User: The target is an ABM domain-containing protein from Chloroflexota, possibly just one domain of it: MYSRVISVYAKPGRLEDVKQLIEKSIMPAARRYAGFHYWCQMSSPETNKMMSITLWGNESDMNAFGNKELAQIMTQLQLLIEVDTLAMETFHVDLAADAIPAMIVDQISDAILVSA

The starting design is a 72-residue minibinder: SEAERRERERTLRKLEAKLAQLKREKKEAIAEERRSGGGDEEAIAEITKKYDGFILEVIKMILAIEDALARL

A model of the two together, with the target as the first chain:
Amino acid sequence: MYSRVISVYAKPGRLEDVKQLIEKSIMPAARRYAGFHYWCQMSSPETNKMMSITLWGNESDMNAFGNKELAQIMTQLQLLIEVDTLAMETFHVDLAADAIPAMIVDQISDAILVSA
Amino acid sequence: SEAERRERERTLRKLEAKLAQLKREKKEAIAEERRSGGGDEEAIAEITKKYDGFILEVIKMILAIEDALARL
């Protein structure tokens, strides 16, 4: 299992715009890759620092996603981020564990859906 | 092949060096504009746009080489 970790600072006042671009334009594209497992998108509102962690079942799909979908979104990101702060690293995932069993996660998702 | 892998790894290192060079050149160009141009925000924005475009193209090339390496 492989991970890509990306960090970047959003331009002042643009943090929410970056979040929306990721949610609407590139997260859906990741779901079309069979090797895609997980996406955690994080930010620090105090600093405008953003970090994404993606998990992949194989290196091939992770790098194909990078060469196509990440590369494709870069022009749109240029206006929203401090480009020289963009850092990308890849890792082999040695250990991973769920804090919550899948059955409990389904119960949490059902509770959120009912309360909406 | 191993020769293809070594060639692509050399290319990747050259692109990473180019990326670092572009970041330095961006800083230097902005600093020079502030010294000689009084820090005109529109001029700094044009320098930033120019260098950010170059930086993103190098990042796209790095992603392409990493994809090619993963296929070997």
């Amino acid at each position: 299992m492989y991970s890509r970790v990306i960090s970047v600072y959003a331009k002042p006042g643009r943090l929410e715009d970056v979040k929306q671009l990721i949610e609407k334009s590139i997260m859906p594209a990741a779901r079309r890759y069979a090797g895609f497992h997980y996406w955690c998108q994080m930010s620090s509102p105090e600093t405008n620092k953003m970090m994404s962690i993606t998990l992949w079942g194989n290196e091939s799909d992770m790098n194909a996603f990078g060469n196509k979908e990440l590369a494709q979104i870069m022009t749109q990101l240029q206006l929203l981020i401090e480009v020289d702060t963009l850092a990308m690293e890849t890792f082999h995932v040695d250990l991973a564990a769920d804090a919550i069993p899948a059955m409990i996660v389904d119960q949490i998702s059902d509770a959120i859906l009912v309360s909406a | 092949s191993e020769a293809e892998r070594r060639e692509r790894e050399r290319t990747l290192r050259k692109l990473e060096a180019k990326l670092a060079q572009l970041k330095r050149e961006k800083k230097e160009a902005i600093a020079e504009e502030r010294r000689s141009g009084g820090g005109d925000e529109e001029a700094i924005a044009e320098i930033t746009k120019k260098y950010d475009g170059f930086i993103l193209e190098v990042i796209k090339m790095i992603l392409a080489i990493e994809d090619a390496l993963a296929r070997l």

Where do they meet?

Advisor: The binder's second helix lies along a mostly helical stretch of the target, from E59 to M88, while binder K23 and K26 reach target D84 from the first helix. Every structure here is a computed model, and every outcome is a prediction drawn from it, with nothing measured.

User: Binder L63 rests against target G66, A71 and M88. Is L63F a gain-of-affinity swap?

Advisor: No, predicted affinity drops. The ring keeps those neighbors and adds target N67 and L70, and binder E66 gains a salt bridge to target R4. The added contacts don't explain the loss, though phenylalanine may fit the space awkwardly.

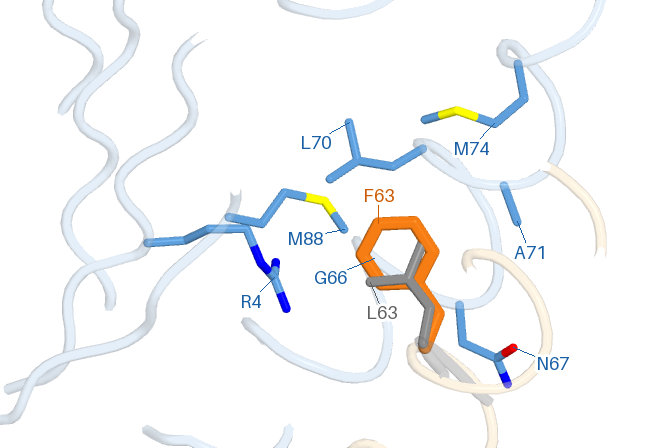
Binder L63F near target G66, A71 and M88, with the old side chain gray, the new one orange and target residues blue. The close-ups each come from a single predicted structure, whose polar contacts are dashed; some don't hold up in repeat predictions, and the text doesn't count them.

User: Binder G53 only grazes target Q78. Say we make G53H: gain, loss, or no real change?

Advisor: No real change is predicted. Histidine also just brushes Q78, so it seems to add little. The starting design remains the parent sequence.

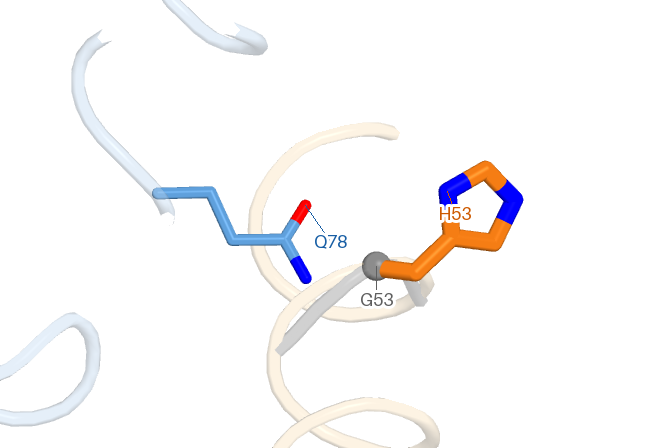
Binder G53H beside target Q78.

User: The backbone of binder K49 hydrogen-bonds to target Q78. What would you expect from K49Y?

Advisor: Expect stronger binding, probably. Tyrosine keeps that bond and lies against target Q78 and L79, although binder I59 loses touch with target M88. The ring likely covers this partly nonpolar patch better than a flexible, charged lysine. K49Y joins the parent sequence.

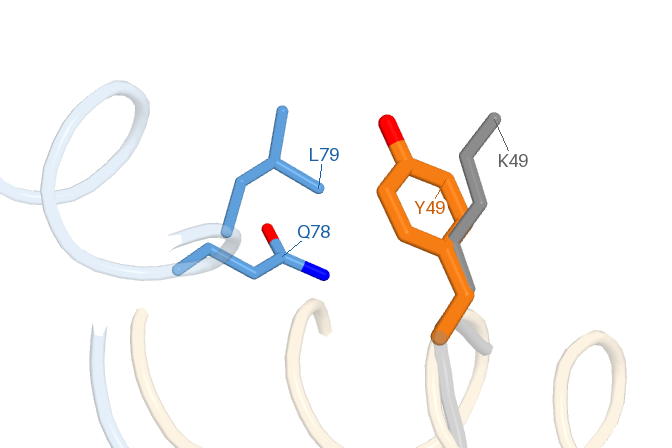
Binder K49Y with target Q78 and L79.

User: Binder K60 touches target A71 and M74, and binder A70 touches target E59 and N63. Does K60W+A70N raise affinity?

Advisor: No, predicted affinity falls sharply, and the model finds no reliable placement for the binder. Either larger side chain might crowd the interface, but this round can't separate them.

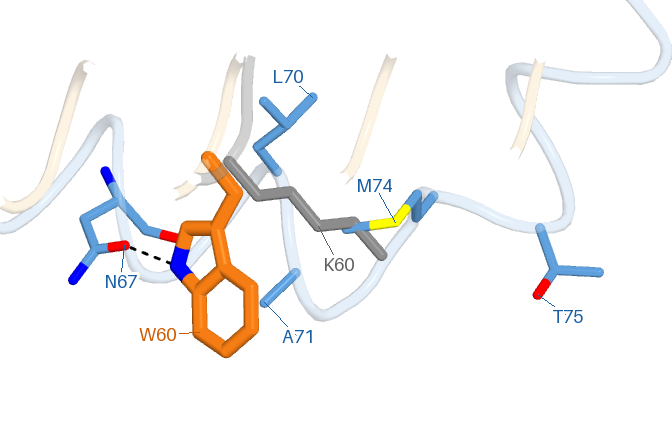
Binder K60W near target A71, M74 and T75.

User: Binder K26 forms a salt bridge with target D84. Binder D67 touches target N63 and hydrogen-bonds to target N67 and the A64 backbone. With K26A+D67S, is it gain, loss, or no real change?

Advisor: A large predicted loss. Alanine makes no lasting contact, and serine stays against N63 and N67 without either hydrogen bond. Binder K23 shifts its bond from the target's D84 backbone to that of L86, and binder Y49 loses target Q78. New packing by binder I55 and I59 doesn't compensate. Removing polar anchors at both ends of the site probably loosens the fit, though each swap's share is unknown.

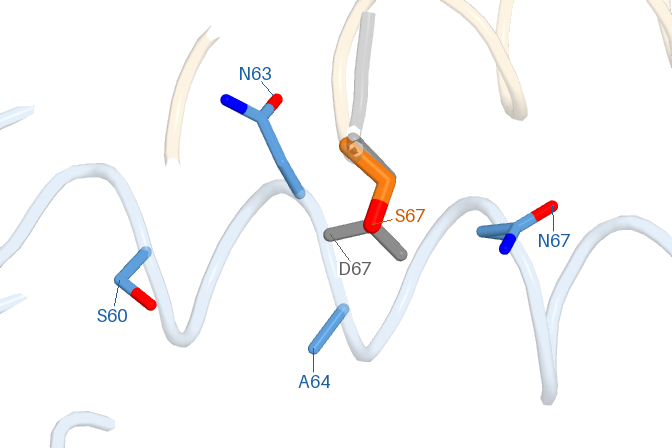
Binder D67S near target N63, A64 and N67.

User: Binder R10 has no lasting contact with the target. What should R10A do?

Advisor: Expect roughly unchanged binding. Alanine makes no contact either, as suits a position away from the interface. The parent sequence keeps R10.

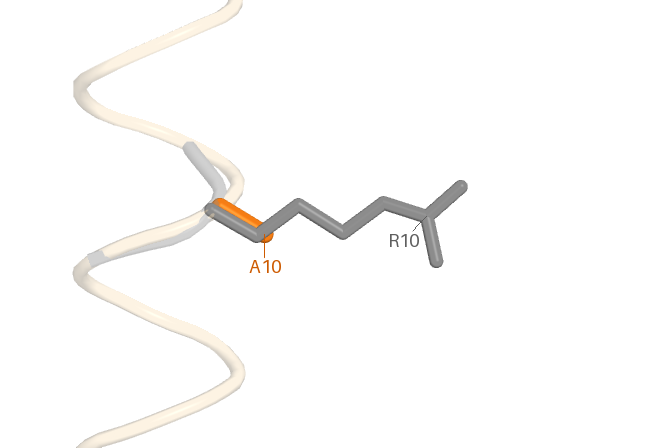
Binder R10A, with no target residue close enough to draw.

User: Binder L63 still sits against target G66, A71 and M88. Does L63T improve affinity?

Advisor: No, predicted affinity is far lower, and the binder's position becomes uncertain. Threonine is shorter and partly polar, so it probably can't fill the nonpolar space that leucine occupies.

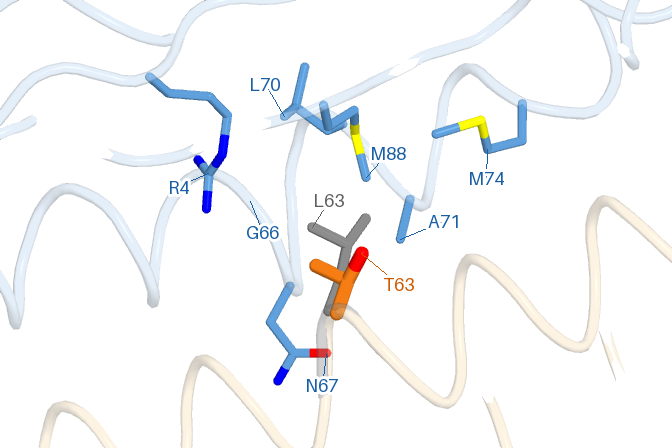
Binder L63T near target G66, A71 and M88, with the two designs superimposed.

User: Binder D52 lies against target Q78 and V83. Suppose we introduce D52L. Which way does binding go?

Advisor: Toward a large predicted loss, with no trustworthy docking arrangement. Leucine might seem a natural partner for valine, so the contacts alone don't explain this. Aspartate's compact, polar side chain may matter beside Q78.

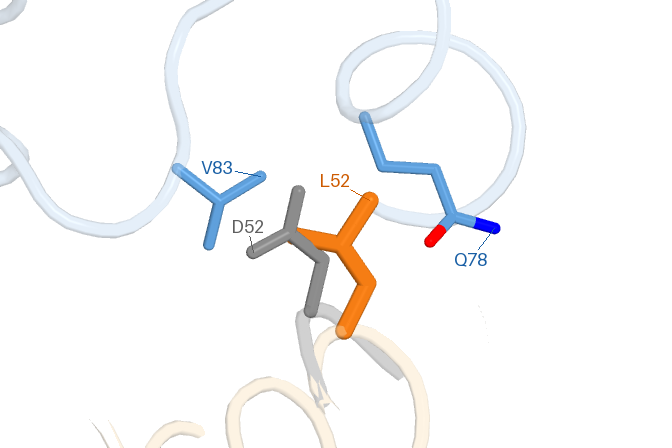
Binder D52L with target Q78 and V83.

User: Binder I59 now touches only target L86, and binder E66 skims target R4 and N63. What would you expect from I59H+E66W?

Advisor: Expect tighter binding, probably. H59 meets target M74, L86 and M88, while W66 lies against target R4 and M88. Binder K26 adds packing against target D84, though binder D52 now sits near that residue's like charge. Flat rings often pair well with methionine, and tryptophan with arginine, which may explain the gain. Neither swap can be credited alone, and both join Y49 in the parent sequence.

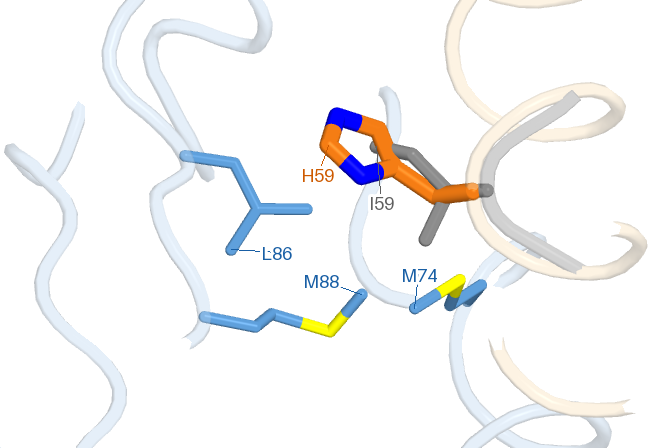
Binder I59H with target M74, L86 and M88.

User: Binder L63 now contacts target L70 as well as G66, A71 and M88. Is L63N a gain-of-affinity swap?

Advisor: No, it greatly reduces predicted affinity, and no convincing complex emerges. Asparagine is close to leucine in shape, but its amide would likely lack hydrogen-bond partners among these nonpolar neighbors.

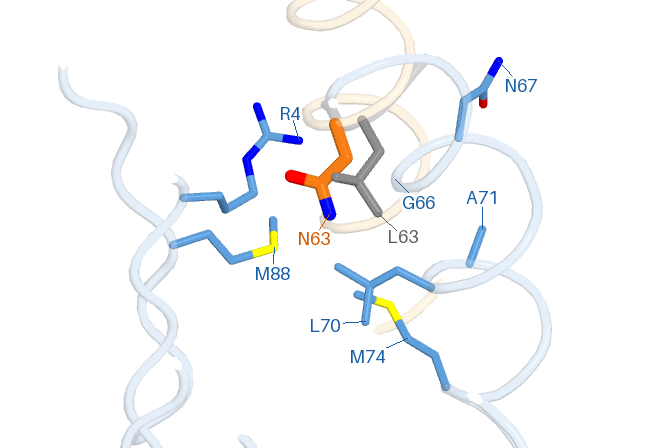
Binder L63N near target G66, L70, A71 and M88, with the two designs superimposed.

User: Binder G53 grazes target Q78, and binder L63 has those same neighbors. Say we make G53E+L63R: gain, loss, or no real change?

Advisor: A large predicted loss, with the binder docked differently. There, E53 forms a salt bridge to target R4, touches target M88 and hydrogen-bonds to target T90, while R63 holds no contact. Burying arginine in the original site would probably be costly, but the glutamate may contribute too.

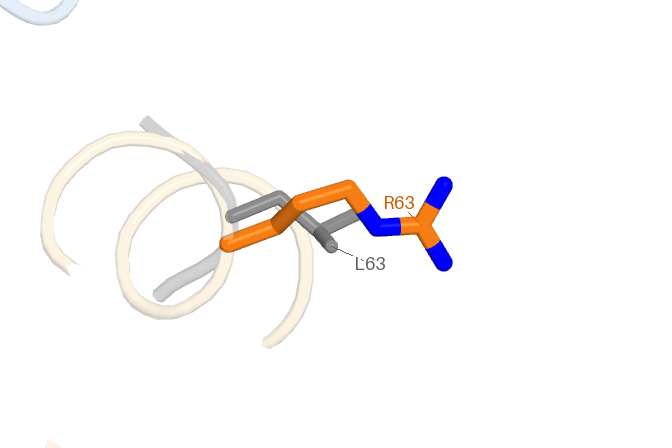
Binder L63R with the two designs superimposed and no target residue close enough to draw.

User: Binder I55 leans on target V83, and binder L63 on the patch around target L70. What would you expect from I55Q+L63H?

Advisor: Expect much weaker binding. The modeled binder moves, and neither new residue keeps a stable contact. Both swaps put polar groups where hydrocarbon met a nonpolar surface, so either or both could be responsible.

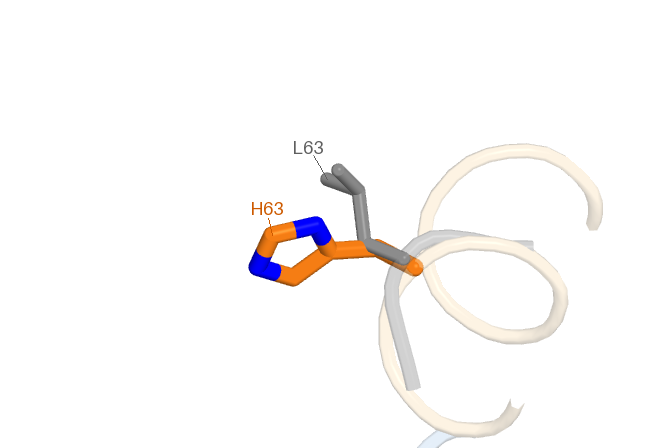
Binder L63H with the two designs superimposed and no target residue near enough to show.

User: Binder K60 touches target A71 and M74 and hydrogen-bonds to target T75. Binder W66 covers target R4 and M88. Does K60R+W66E raise affinity?

Advisor: No, predicted affinity is much lower, and the binder sits differently. R60 touches target N67 instead, and E66 has no lasting partner. Losing the ring's packing and the T75 bond could both matter. Since K60 changes too, this round doesn't isolate tryptophan's contribution.

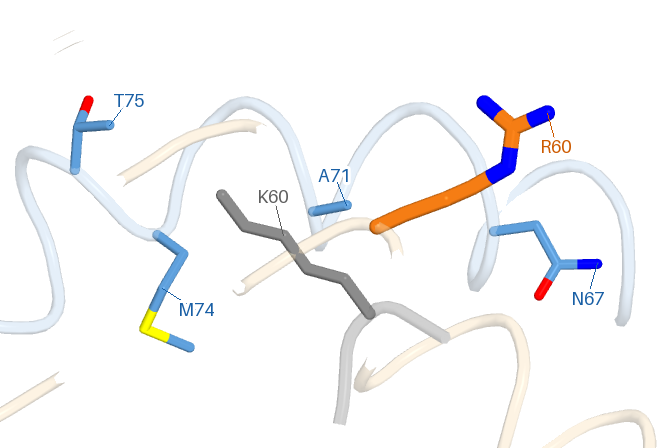
Binder K60R near target N67, A71, M74 and T75.

User: Binder D67 rests on target N63 and N67, hydrogen-bonding to the latter. With D67L, is it gain, loss, or no real change?

Advisor: A predicted loss. Leucine touches both asparagines but can't make the hydrogen bond. Serine also lacked it in the earlier paired swap, which suggests this polar patch rewards an acceptor with enough reach.

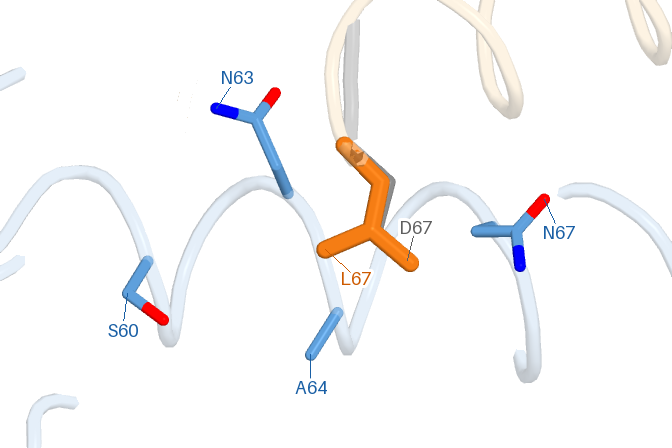
Binder D67L near target N63 and N67.

User: In this parent sequence, binder D52 touches target Q78 and V83 and is close to the negative charge of target D84. What would you expect from D52L here?

Advisor: Expect far weaker binding again, with no dependable placement. Removing the like charge might seem helpful, but any benefit is apparently outweighed. The contacts still don't show why aspartate is preferred.

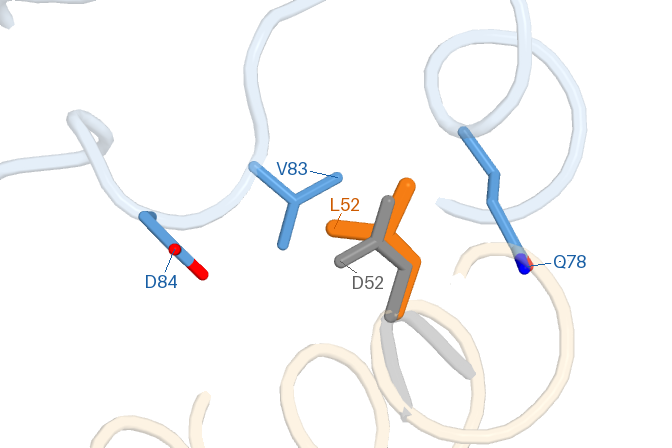
Binder D52L near target Q78, V83 and D84, with the two designs superimposed.

User: Binder D52 has those same neighbors, and binder W66 lies on target R4 and M88. Does D52V+W66L improve affinity?

Advisor: No, predicted affinity drops steeply, and the model can't settle on a complex. That fits a dislike of nonpolar residues at binder position 52, but losing the broad ring at 66 could also contribute.

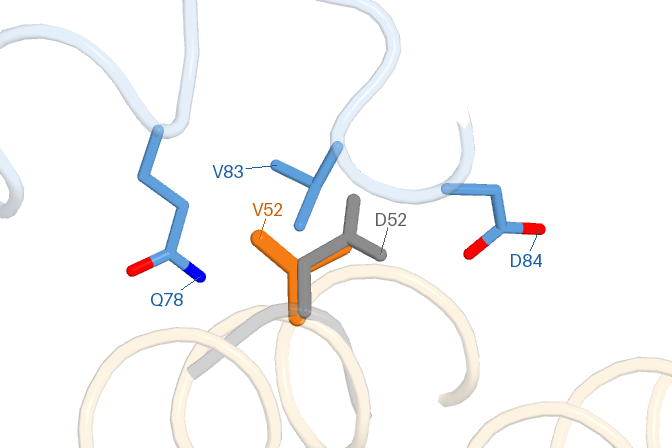
Binder D52V near target Q78, V83 and D84, with the two designs superimposed.

User: Binder L63 nestles among target G66, L70, A71 and M88. Say we introduce L63E: gain, loss, or no real change?

Advisor: A large predicted loss. The binder docks another way, leaving glutamate without a stable contact. The original patch probably can't compensate for stripping water from a charged group.

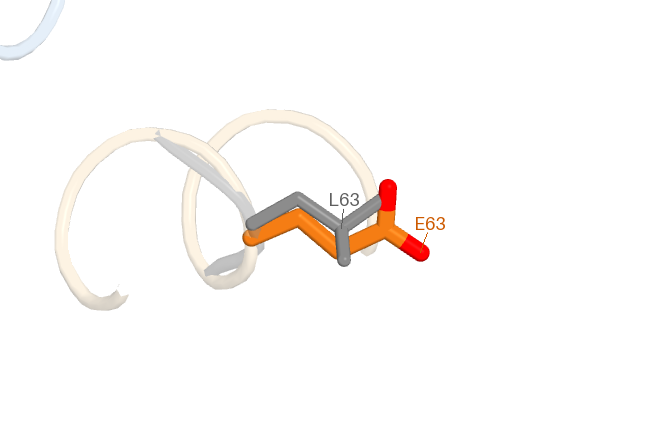
Binder L63E with the two designs superimposed and no target residue in drawing range.

User: Which design comes out best overall?

Advisor: The one carrying K49Y+I59H+E66W, which has a confidently modeled interface and is predicted to bind far better than the start: SEAERRERERTLRKLEAKLAQLKREKKEAIAEERRSGGGDEEAIAEITYKYDGFILEVHKMILAIWDALARL

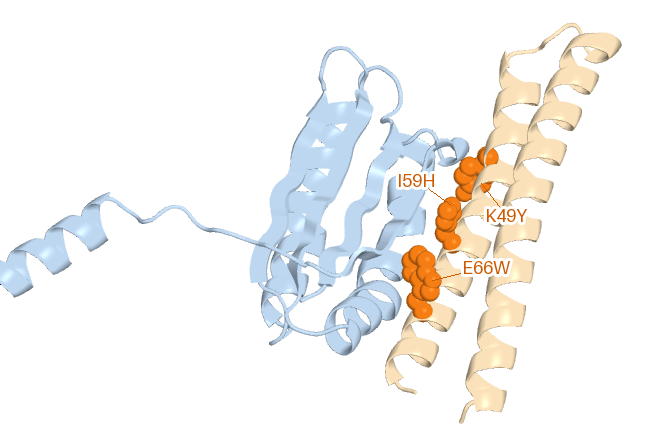
The whole final complex, with the target pale blue, the binder pale orange and side chains that differ from the start as orange spheres.

User: So what does this target want from a binder?

Advisor: The predictions favor a nonpolar center with polar anchors around it. Leucine at binder position 63 suits target G66, L70, A71 and M88: phenylalanine does worse, and every design with a polar or charged residue there does far worse. Binder I55 and L56 cover target V83, with L56 also reaching M74, though neither is tested alone.

Rings are favored nearby, with binder Y49 against target Q78 and L79, and binder H59 and W66, supported only as a pair, around target M88.

Among the polar positions, the predictions favor aspartate at binder 67 for its bond to target N67, and at binder 52 despite the nearby like charge. Avoid nonpolar replacements at either. Binder K23 and K26 hold target D84, binder K60 bonds to target T75, and the small binder A70 fits against target E59 and N63. These look worth keeping, although K23 is untested and the others change only in pairs. Above all, avoid burying polarity at binder 63, or assuming that more contacts mean stronger predicted binding.